# Substitutions at the interface of a minibinder and a DUF1893 protein

The starting design is a 64-residue minibinder of three helices, which lays its second helix and the preceding loop against a DUF1893 domain-containing protein from Candidatus Faecousia sp. All structures and binding outcomes here are computed, not measured.

Target sequence: MNPRKNDFERAVSLLHRDGYTCVLCDRDRVLTSREHGLTPLIRLLDTNESLQDMAAADHLIGRAAALLLLAAGVKAVYGEVMSEEAHRLLSDAGLCVEYGTLVPEILNRAGTAPCPMEQAAAAVTDPAEVLPVLRKAMQELQKQ

Starting design: MSLSVEELIKMIEKIKKSKDAAPGDVQYLRVLLDQVQKNPGSEELYAKFENSVQEHFKDYVPGQ

Co-folded model of the target and the binder:
Amino acid sequence: MNPRKNDFERAVSLLHRDGYTCVLCDRDRVLTSREHGLTPLIRLLDTNESLQDMAAADHLIGRAAALLLLAAGVKAVYGEVMSEEAHRLLSDAGLCVEYGTLVPEILNRAGTAPCPMEQAAAAVTDPAEVLPVLRKAMQELQKQ
Amino acid sequence: MSLSVEELIKMIEKIKKSKDAAPGDVQYLRVLLDQVQKNPGSEELYAKFENSVQEHFKDYVPGQ
Repeated sequence: MNPRKNDFERAVSLLHRDGYTCVLCDRDRVLTSREHGLTPLIRLLDTNESLQDMAAADHLIGRAAALLLLAAGVKAVYGEVMSEEAHRLLSDAGLCVEYGTLVPEILNRAGTAPCPMEQAAAAVTDPAEVLPVLRKAMQELQKQ
Repeated sequence: MSLSVEELIKMIEKIKKSKDAAPGDVQYLRVLLDQVQKNPGSEELYAKFENSVQEHFKDYVPGQ
């Protein structure tokens, strides 16, 4: 089931208000988070809650987030900031994809290299394999 | 009431050095700063900037 146009527009609208960083919608549900980074997507995928066929809106979508969204079965994606690789990956998979600003890549805090989560995802090509890799990488970053 | 562009730049540089910020938080703020520079009268853009800072840096005091 593809997300309806109204679900996509609702997710984008909510992202732009109330301080939300991540919003997912389908006909019946609105899931929101104010957590930063990949935390909301990893947490949702670690539960039994299905994200299949939802529309997702997030402040920042790189390749790591794109792989998580593909693994989740999300069908429409908006990124306020989206990397070129994430856009290509999601578009090639047939998702409805829009963005506010397209950037070459998602960078570390200093802006000097790819962010650590992007580096952790670099060797993963199959979305089904990405969650354990990113969960481990996020746990390692939280120890620092 | 609203911070100057120079003050926003200084906030981004301070946040870059903070271990509390996720890498993507800094890049999102840089994109918002560019939008503010193109439309400096937009209270909405300033609110988005300050909300992002306050959500991730609870000790931040605007205008100080």

In the binder's loop, the backbones of Ser18 and Ala21 hydrogen-bond to target Arg109, while Pro23 rests against target Asn108 and Cys115. Along helix 2, binder Gln27 hydrogen-bonds to the target backbone at Glu105 and Leu107, Tyr28 lies against target His59 and Glu80, and Val31 meets target Val81 and Thr101. Binder Ala22, Asp25 and His56 gather around target His36.

Each design is made from the best sequence so far, called the parent sequence, and compared with it. Substitutions are always in the binder.

## 1. Lys16→Tyr, Gly24→Met and Tyr28→Thr

Combining Lys16→Tyr, Gly24→Met and Tyr28→Thr gives a poorer predicted binder, which cannot be placed reliably on the target. In the parent sequence, Lys16 contacts target Ala110, and Gly24 grazes target Leu60 and Leu107. Methionine may crowd that close approach, and threonine probably cannot cover target His59 and Glu80 as a ring does, but the effects cannot be separated.

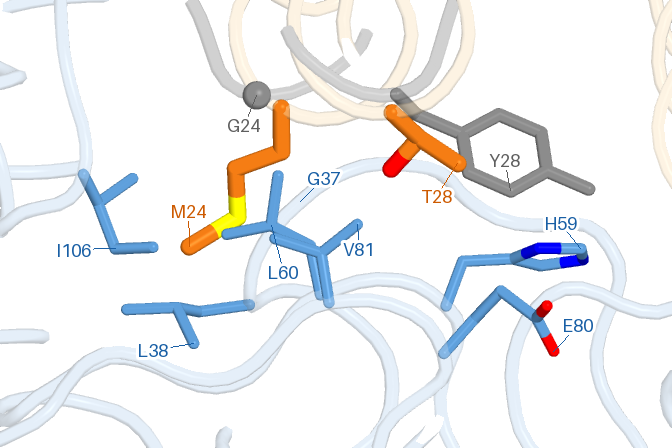
Gly24→Met and Tyr28→Thr near target His59, Leu60, Glu80 and Ile106, with old side chains gray, new ones orange and target residues blue. These views use one predicted model apiece and draw its polar contacts as dashes; the discussion ignores those that don't recur across predictions.

## 2. Ile15→Arg

With Ile15→Arg, the design ranks about level with the parent sequence, which is retained. Either side chain at this helix 1 position only brushes target Arg109, so the added charge seems to have little to act on.

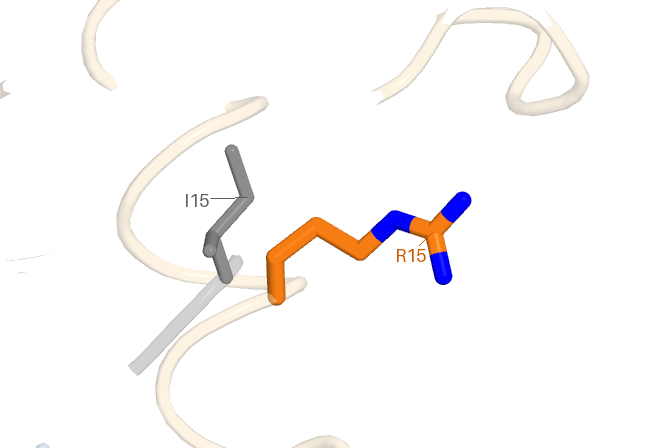
Ile15→Arg, with no target residue near enough to draw.

## 3. Gln27→Leu

The Gln27→Leu design ranks lower, and its placement is uncertain. Glutamine lies against target Leu60 and Ile106 while hydrogen-bonding to the backbone of Glu105 and Leu107. Leucine could supply nonpolar contact but has no amide, which suggests that those bonds help locate helix 2.

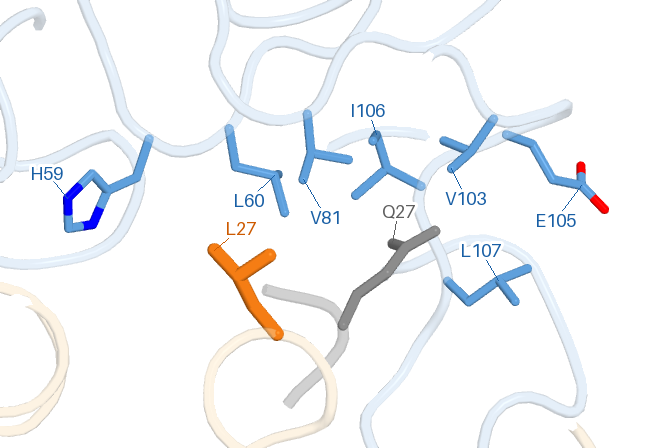
Gln27→Leu, overlaid on the parent's pose, among target Leu60, Glu105, Ile106 and Leu107.

## 4. Val31→Ile

Val31→Ile leaves the ranking essentially unchanged and is not kept. Isoleucine meets the same target strand residues, Val81 and Thr101, as expected for another branched, nonpolar side chain. New contacts elsewhere, including binder Tyr28 with target Val81, bring no clear benefit.

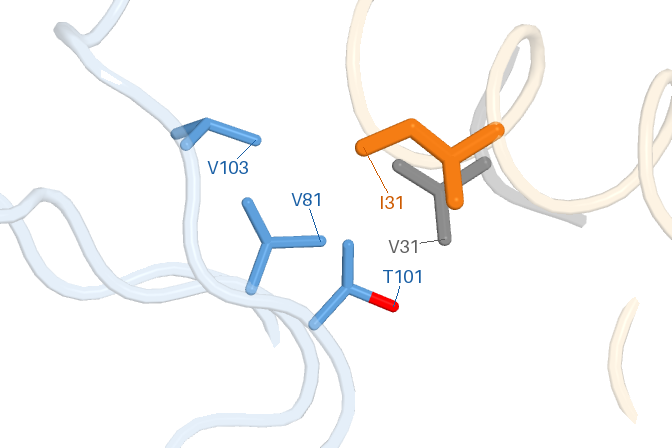
Val31→Ile beside target Val81, Thr101 and Val103.

## 5. Val31→Gln

At the same position, Val31→Gln makes a poorer predicted binder. No dependable pose emerges, so the new contacts are unknown. Since valine and isoleucine both serve, the patch at target Val81 and Thr101 probably prefers a compact hydrophobic group to a flexible, polar amide.

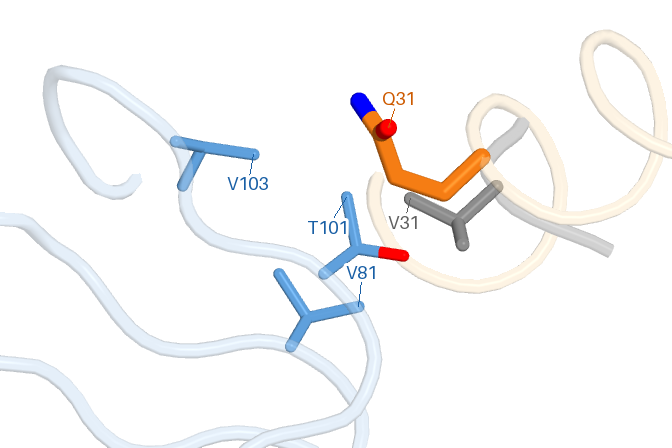
Val31→Gln beside target Val81, Thr101 and Val103.

## 6. Lys19→Leu, Ala22→Ser and Gly24→Gln

The loop substitutions Lys19→Leu, Ala22→Ser and Gly24→Gln together rank lower and leave the docking unresolved. Beforehand, Lys19 skims target Arg109, Ala22 sits against target His36, and Gly24 passes close to target Leu60 and Leu107. A glutamine may not fit where glycine does, though either other change could contribute.

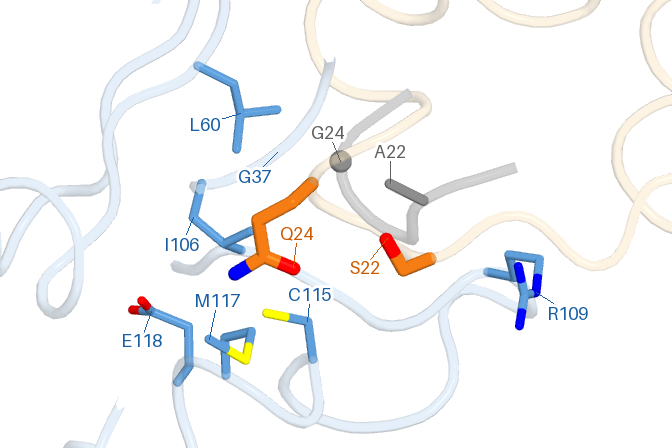
Gly24→Gln and Ala22→Ser, overlaid on the parent's pose, near target Gly37, Leu60, Ile106 and Arg109.

## 7. His56→Tyr

His56→Tyr yields a far better predicted binder, which becomes the parent sequence. Histidine on helix 3 contacts only target His36, whereas tyrosine keeps that contact and also reaches target His59, touching it and forming a hydrogen bond. The longer, hydroxyl-tipped side chain plausibly helps seat the binder against both histidines.

Elsewhere, binder Asp59 gains a hydrogen bond to target His36, and binder Pro23 gains a main-chain bond with target Arg109. The contact between binder Glu55 and target Arg34 loosens.

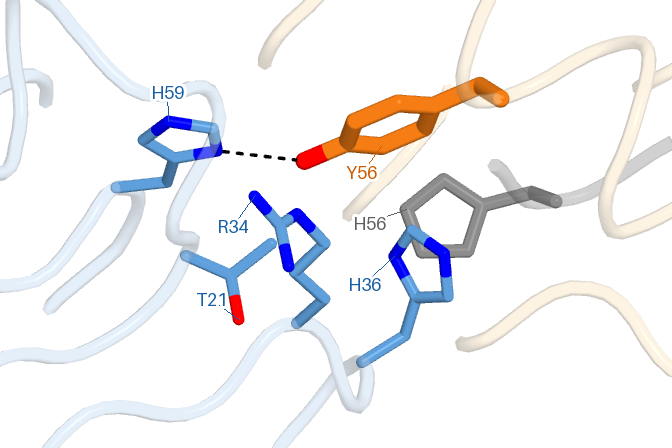
His56→Tyr with target Thr21, Arg34, His36 and His59.

## 8. Ala21→Tyr

Ala21→Tyr ranks lower than the new parent sequence. Alanine there makes only slight contact with target Arg109, while tyrosine bonds to it through the backbone and leans on target His36. However, binder Ala22 loses His36, and Pro23 loses both its main-chain bond to Arg109 and its contact with target Pro116. The ring seems to gain its place at its neighbours' expense.

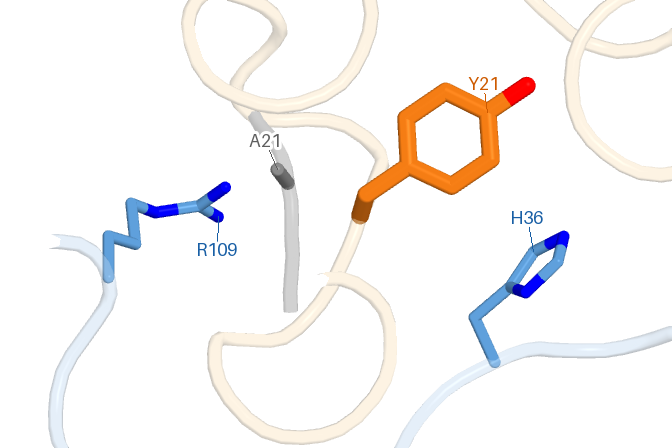
Ala21→Tyr near target His36 and Arg109.

## 9. Lys19→Gly, Gly24→Ser and Val31→Ile

The design carrying Lys19→Gly, Gly24→Ser and Val31→Ile ranks far lower, with no trustworthy pose. Val31→Ile alone is neutral in design 4, so suspicion falls on the loop. Glycine could loosen position 19, whose backbone bonds to target Arg109 in the parent sequence, and serine could crowd target Leu60, Ile106 and Leu107.

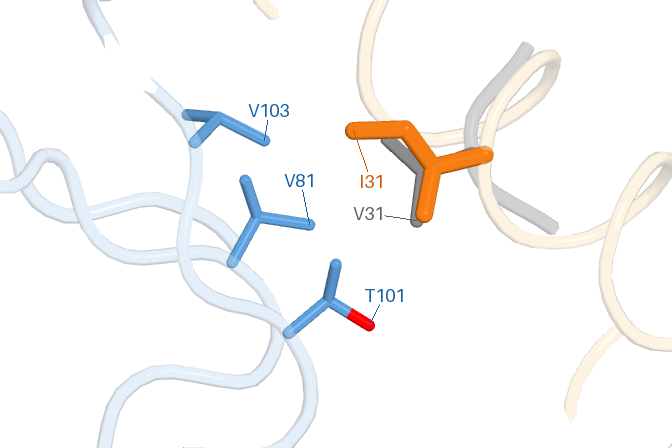
Val31→Ile with target Val81, Thr101 and Val103.

## 10. Val5→Ile

With Val5→Ile, the design ranks higher, and the substitution is carried forward alongside Tyr56. Neither residue at this helix 1 position makes lasting contact with the target, so the interface does not explain the gain. Improved packing within the binder is one possibility.

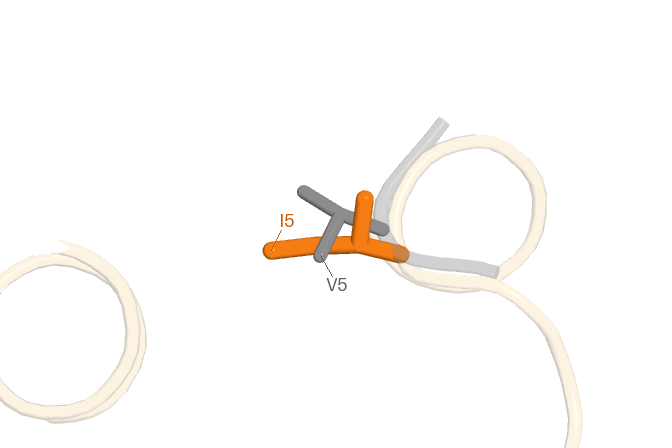
Val5→Ile, with no target residue close enough to show.

## 11. Ser4→Asp, Ala22→Pro and Asp25→Glu

Together, Ser4→Asp, Ala22→Pro and Asp25→Glu produce a far poorer predicted binder. Position 4 has no persistent target contact before or after. Pro22 and Glu25 keep their predecessors' interactions with target His36, but binder Tyr56 no longer lies against target His59, nor binder Asp59 against His36. These losses may matter, although they hardly account for so large a drop.

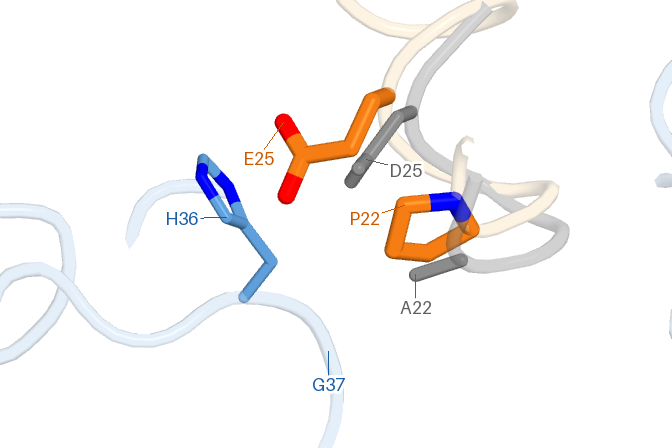
Ala22→Pro and Asp25→Glu beside target His36 and Gly37.

## 12. Ala21→Ile, Ala22→Pro and Asp25→Glu

Ala21→Ile, Ala22→Pro and Asp25→Glu give a better predicted binder, and all three enter the parent sequence. Ile21 keeps the backbone bond to target Arg109 and now also rests against that residue. Pro22 covers target Gly37 as well as His36, and may stiffen the loop. Glu25, a methylene longer than aspartate, trades its hydrogen bond to His36 for bonds to target His59 and the Gly37 backbone.

The surrounding network shifts. Binder Tyr28 and Tyr56 give up hydrogen bonds to His59, and Pro23 its bond to Arg109, while Tyr28 now bonds to target Glu80 and binder Tyr60 to His36. Design 11 shares Pro22 and Glu25, so the difference could reflect having Ile21, avoiding Asp4, or both.

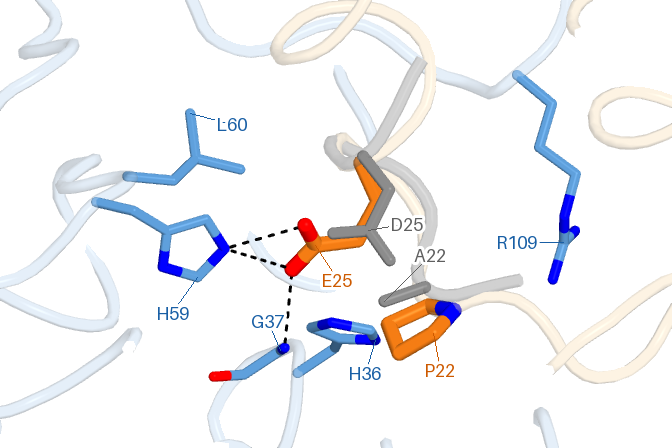
Asp25→Glu and Ala22→Pro among target His36, Gly37, His59, Leu60 and Arg109.

## 13. Arg30→Lys

The Arg30→Lys design ranks far lower. The charge is conserved, and neither residue on helix 2 holds a steady target contact in this background, so direct contacts leave the result unexplained. Binder Tyr60 does lose its hold on target His36, hinting at an indirect effect on how the helices sit.

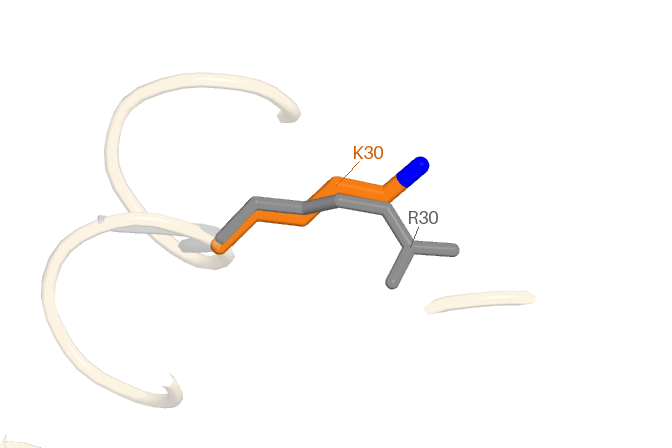
Arg30→Lys, with no target residue within drawing range.

## 14. Tyr56→His

Restoring histidine with Tyr56→His makes a far poorer predicted binder. Both rings contact target His36, but binder Glu25 now bonds to His36, losing its bond to target Gly37 and its packing against target His59. Tyr56 has no hydrogen bond to His59 in this parent sequence, so its value probably extends beyond that bond, perhaps to organizing the neighbouring side chains.

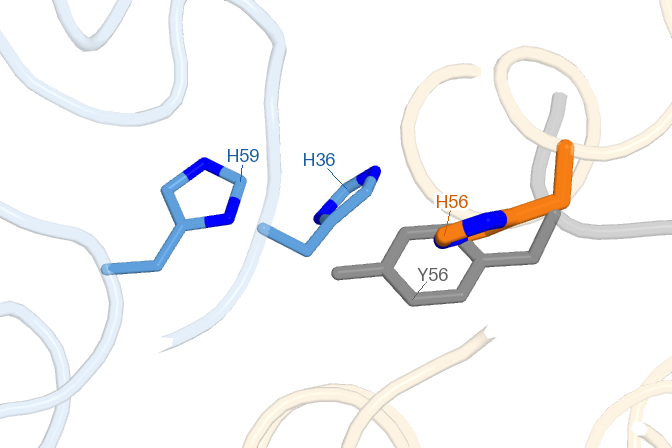
Tyr56→His beside target His36 and His59.

## 15. Ser18→Gln

Ser18→Gln ranks far below the parent sequence. The backbone bond to target Arg109 survives, yet binder Tyr28 loses its contact with target Leu60 and its bond to Glu80, and binder Tyr60 loses its bond to target His36. The small serine may support a loop shape on which these distant contacts depend.

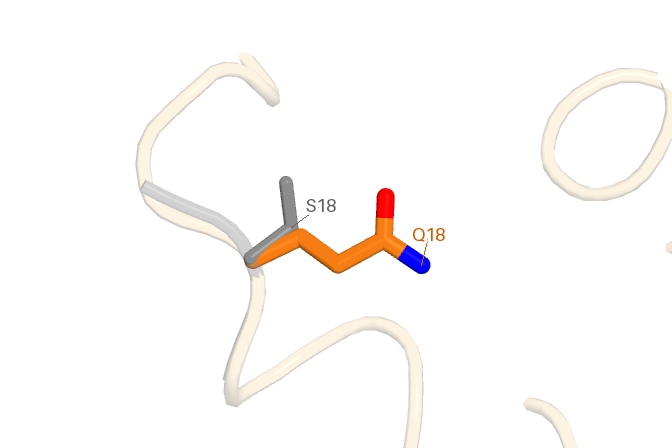
Ser18→Gln, with no target residue near enough to include.

## 16. Ile21→Ser, Gly24→Ser and Val31→Ile

With Ile21→Ser, Gly24→Ser and Val31→Ile, the design is a far poorer predicted binder. Ser21 keeps the backbone bond to target Arg109 but loses isoleucine's packing. Ser24 lacks the main-chain bond that glycine makes with target Leu107, and binder Glu25 lets go of target His59. Ile31 additionally reaches target Val103, which apparently cannot offset the losses around the loop.

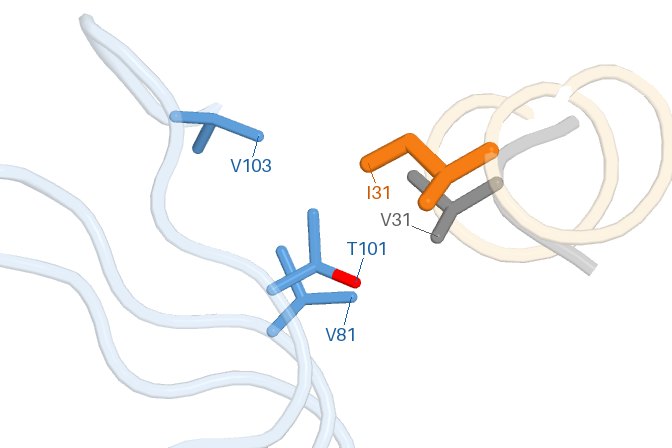
Val31→Ile near target Val81, Thr101 and Val103.

## The final design and what the target wants

Design 12 is the best overall and a far better predicted binder than the start, with a confidently modelled interface. It carries Val5→Ile, Ala21→Ile, Ala22→Pro, Asp25→Glu and His56→Tyr.

Final sequence: MSLSIEELIKMIEKIKKSKDIPPGEVQYLRVLLDQVQKNPGSEELYAKFENSVQEYFKDYVPGQ

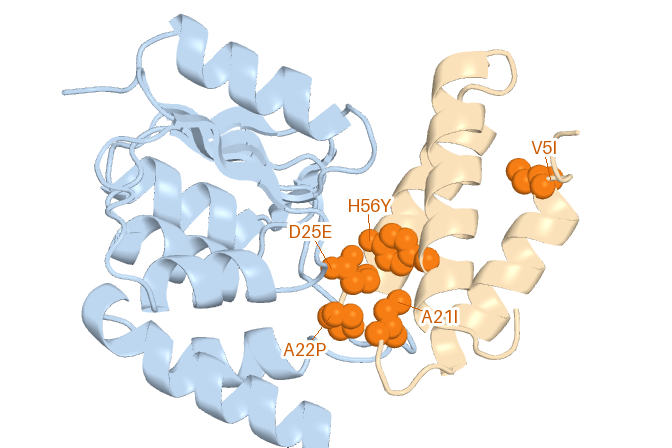
The final complex, with the target pale blue, the binder pale orange and side chains that differ from the start as orange spheres.

The predictions favor a binder that surrounds target His36 and His59 with rings and hydrogen-bonding groups. Tyrosine at binder position 56 has the clearest support, since introducing it and removing it each have a large effect. Pro22, Glu25 and Tyr60 complete this site, although the first two are tested only together with other changes.

Along the target loop from Glu105 to Arg109, the predictions favor hydrogen bonds involving the backbone. The binder supplies the amide of Gln27, the main chain of Gly24, and a loop with small Ser18 and aliphatic Ile21 that holds Arg109. Nearby, binder Pro23 fits against target Cys115, Pro116 and Leu141, and the ring of binder Tyr28 spans target His59, Leu60, Glu80 and Val81. Binder position 31 is best kept branched and nonpolar. Ile5 and Arg30 are also preferred, despite lacking steady target contacts in the final model.

The changes to avoid in the binder are leucine at 27, glutamine at 18 or 31, tyrosine at 21, lysine at 30 and histidine at 56. Every design that replaces Gly24 also ranks lower, always with other substitutions present, so keeping glycine there is the cautious reading of the predictions.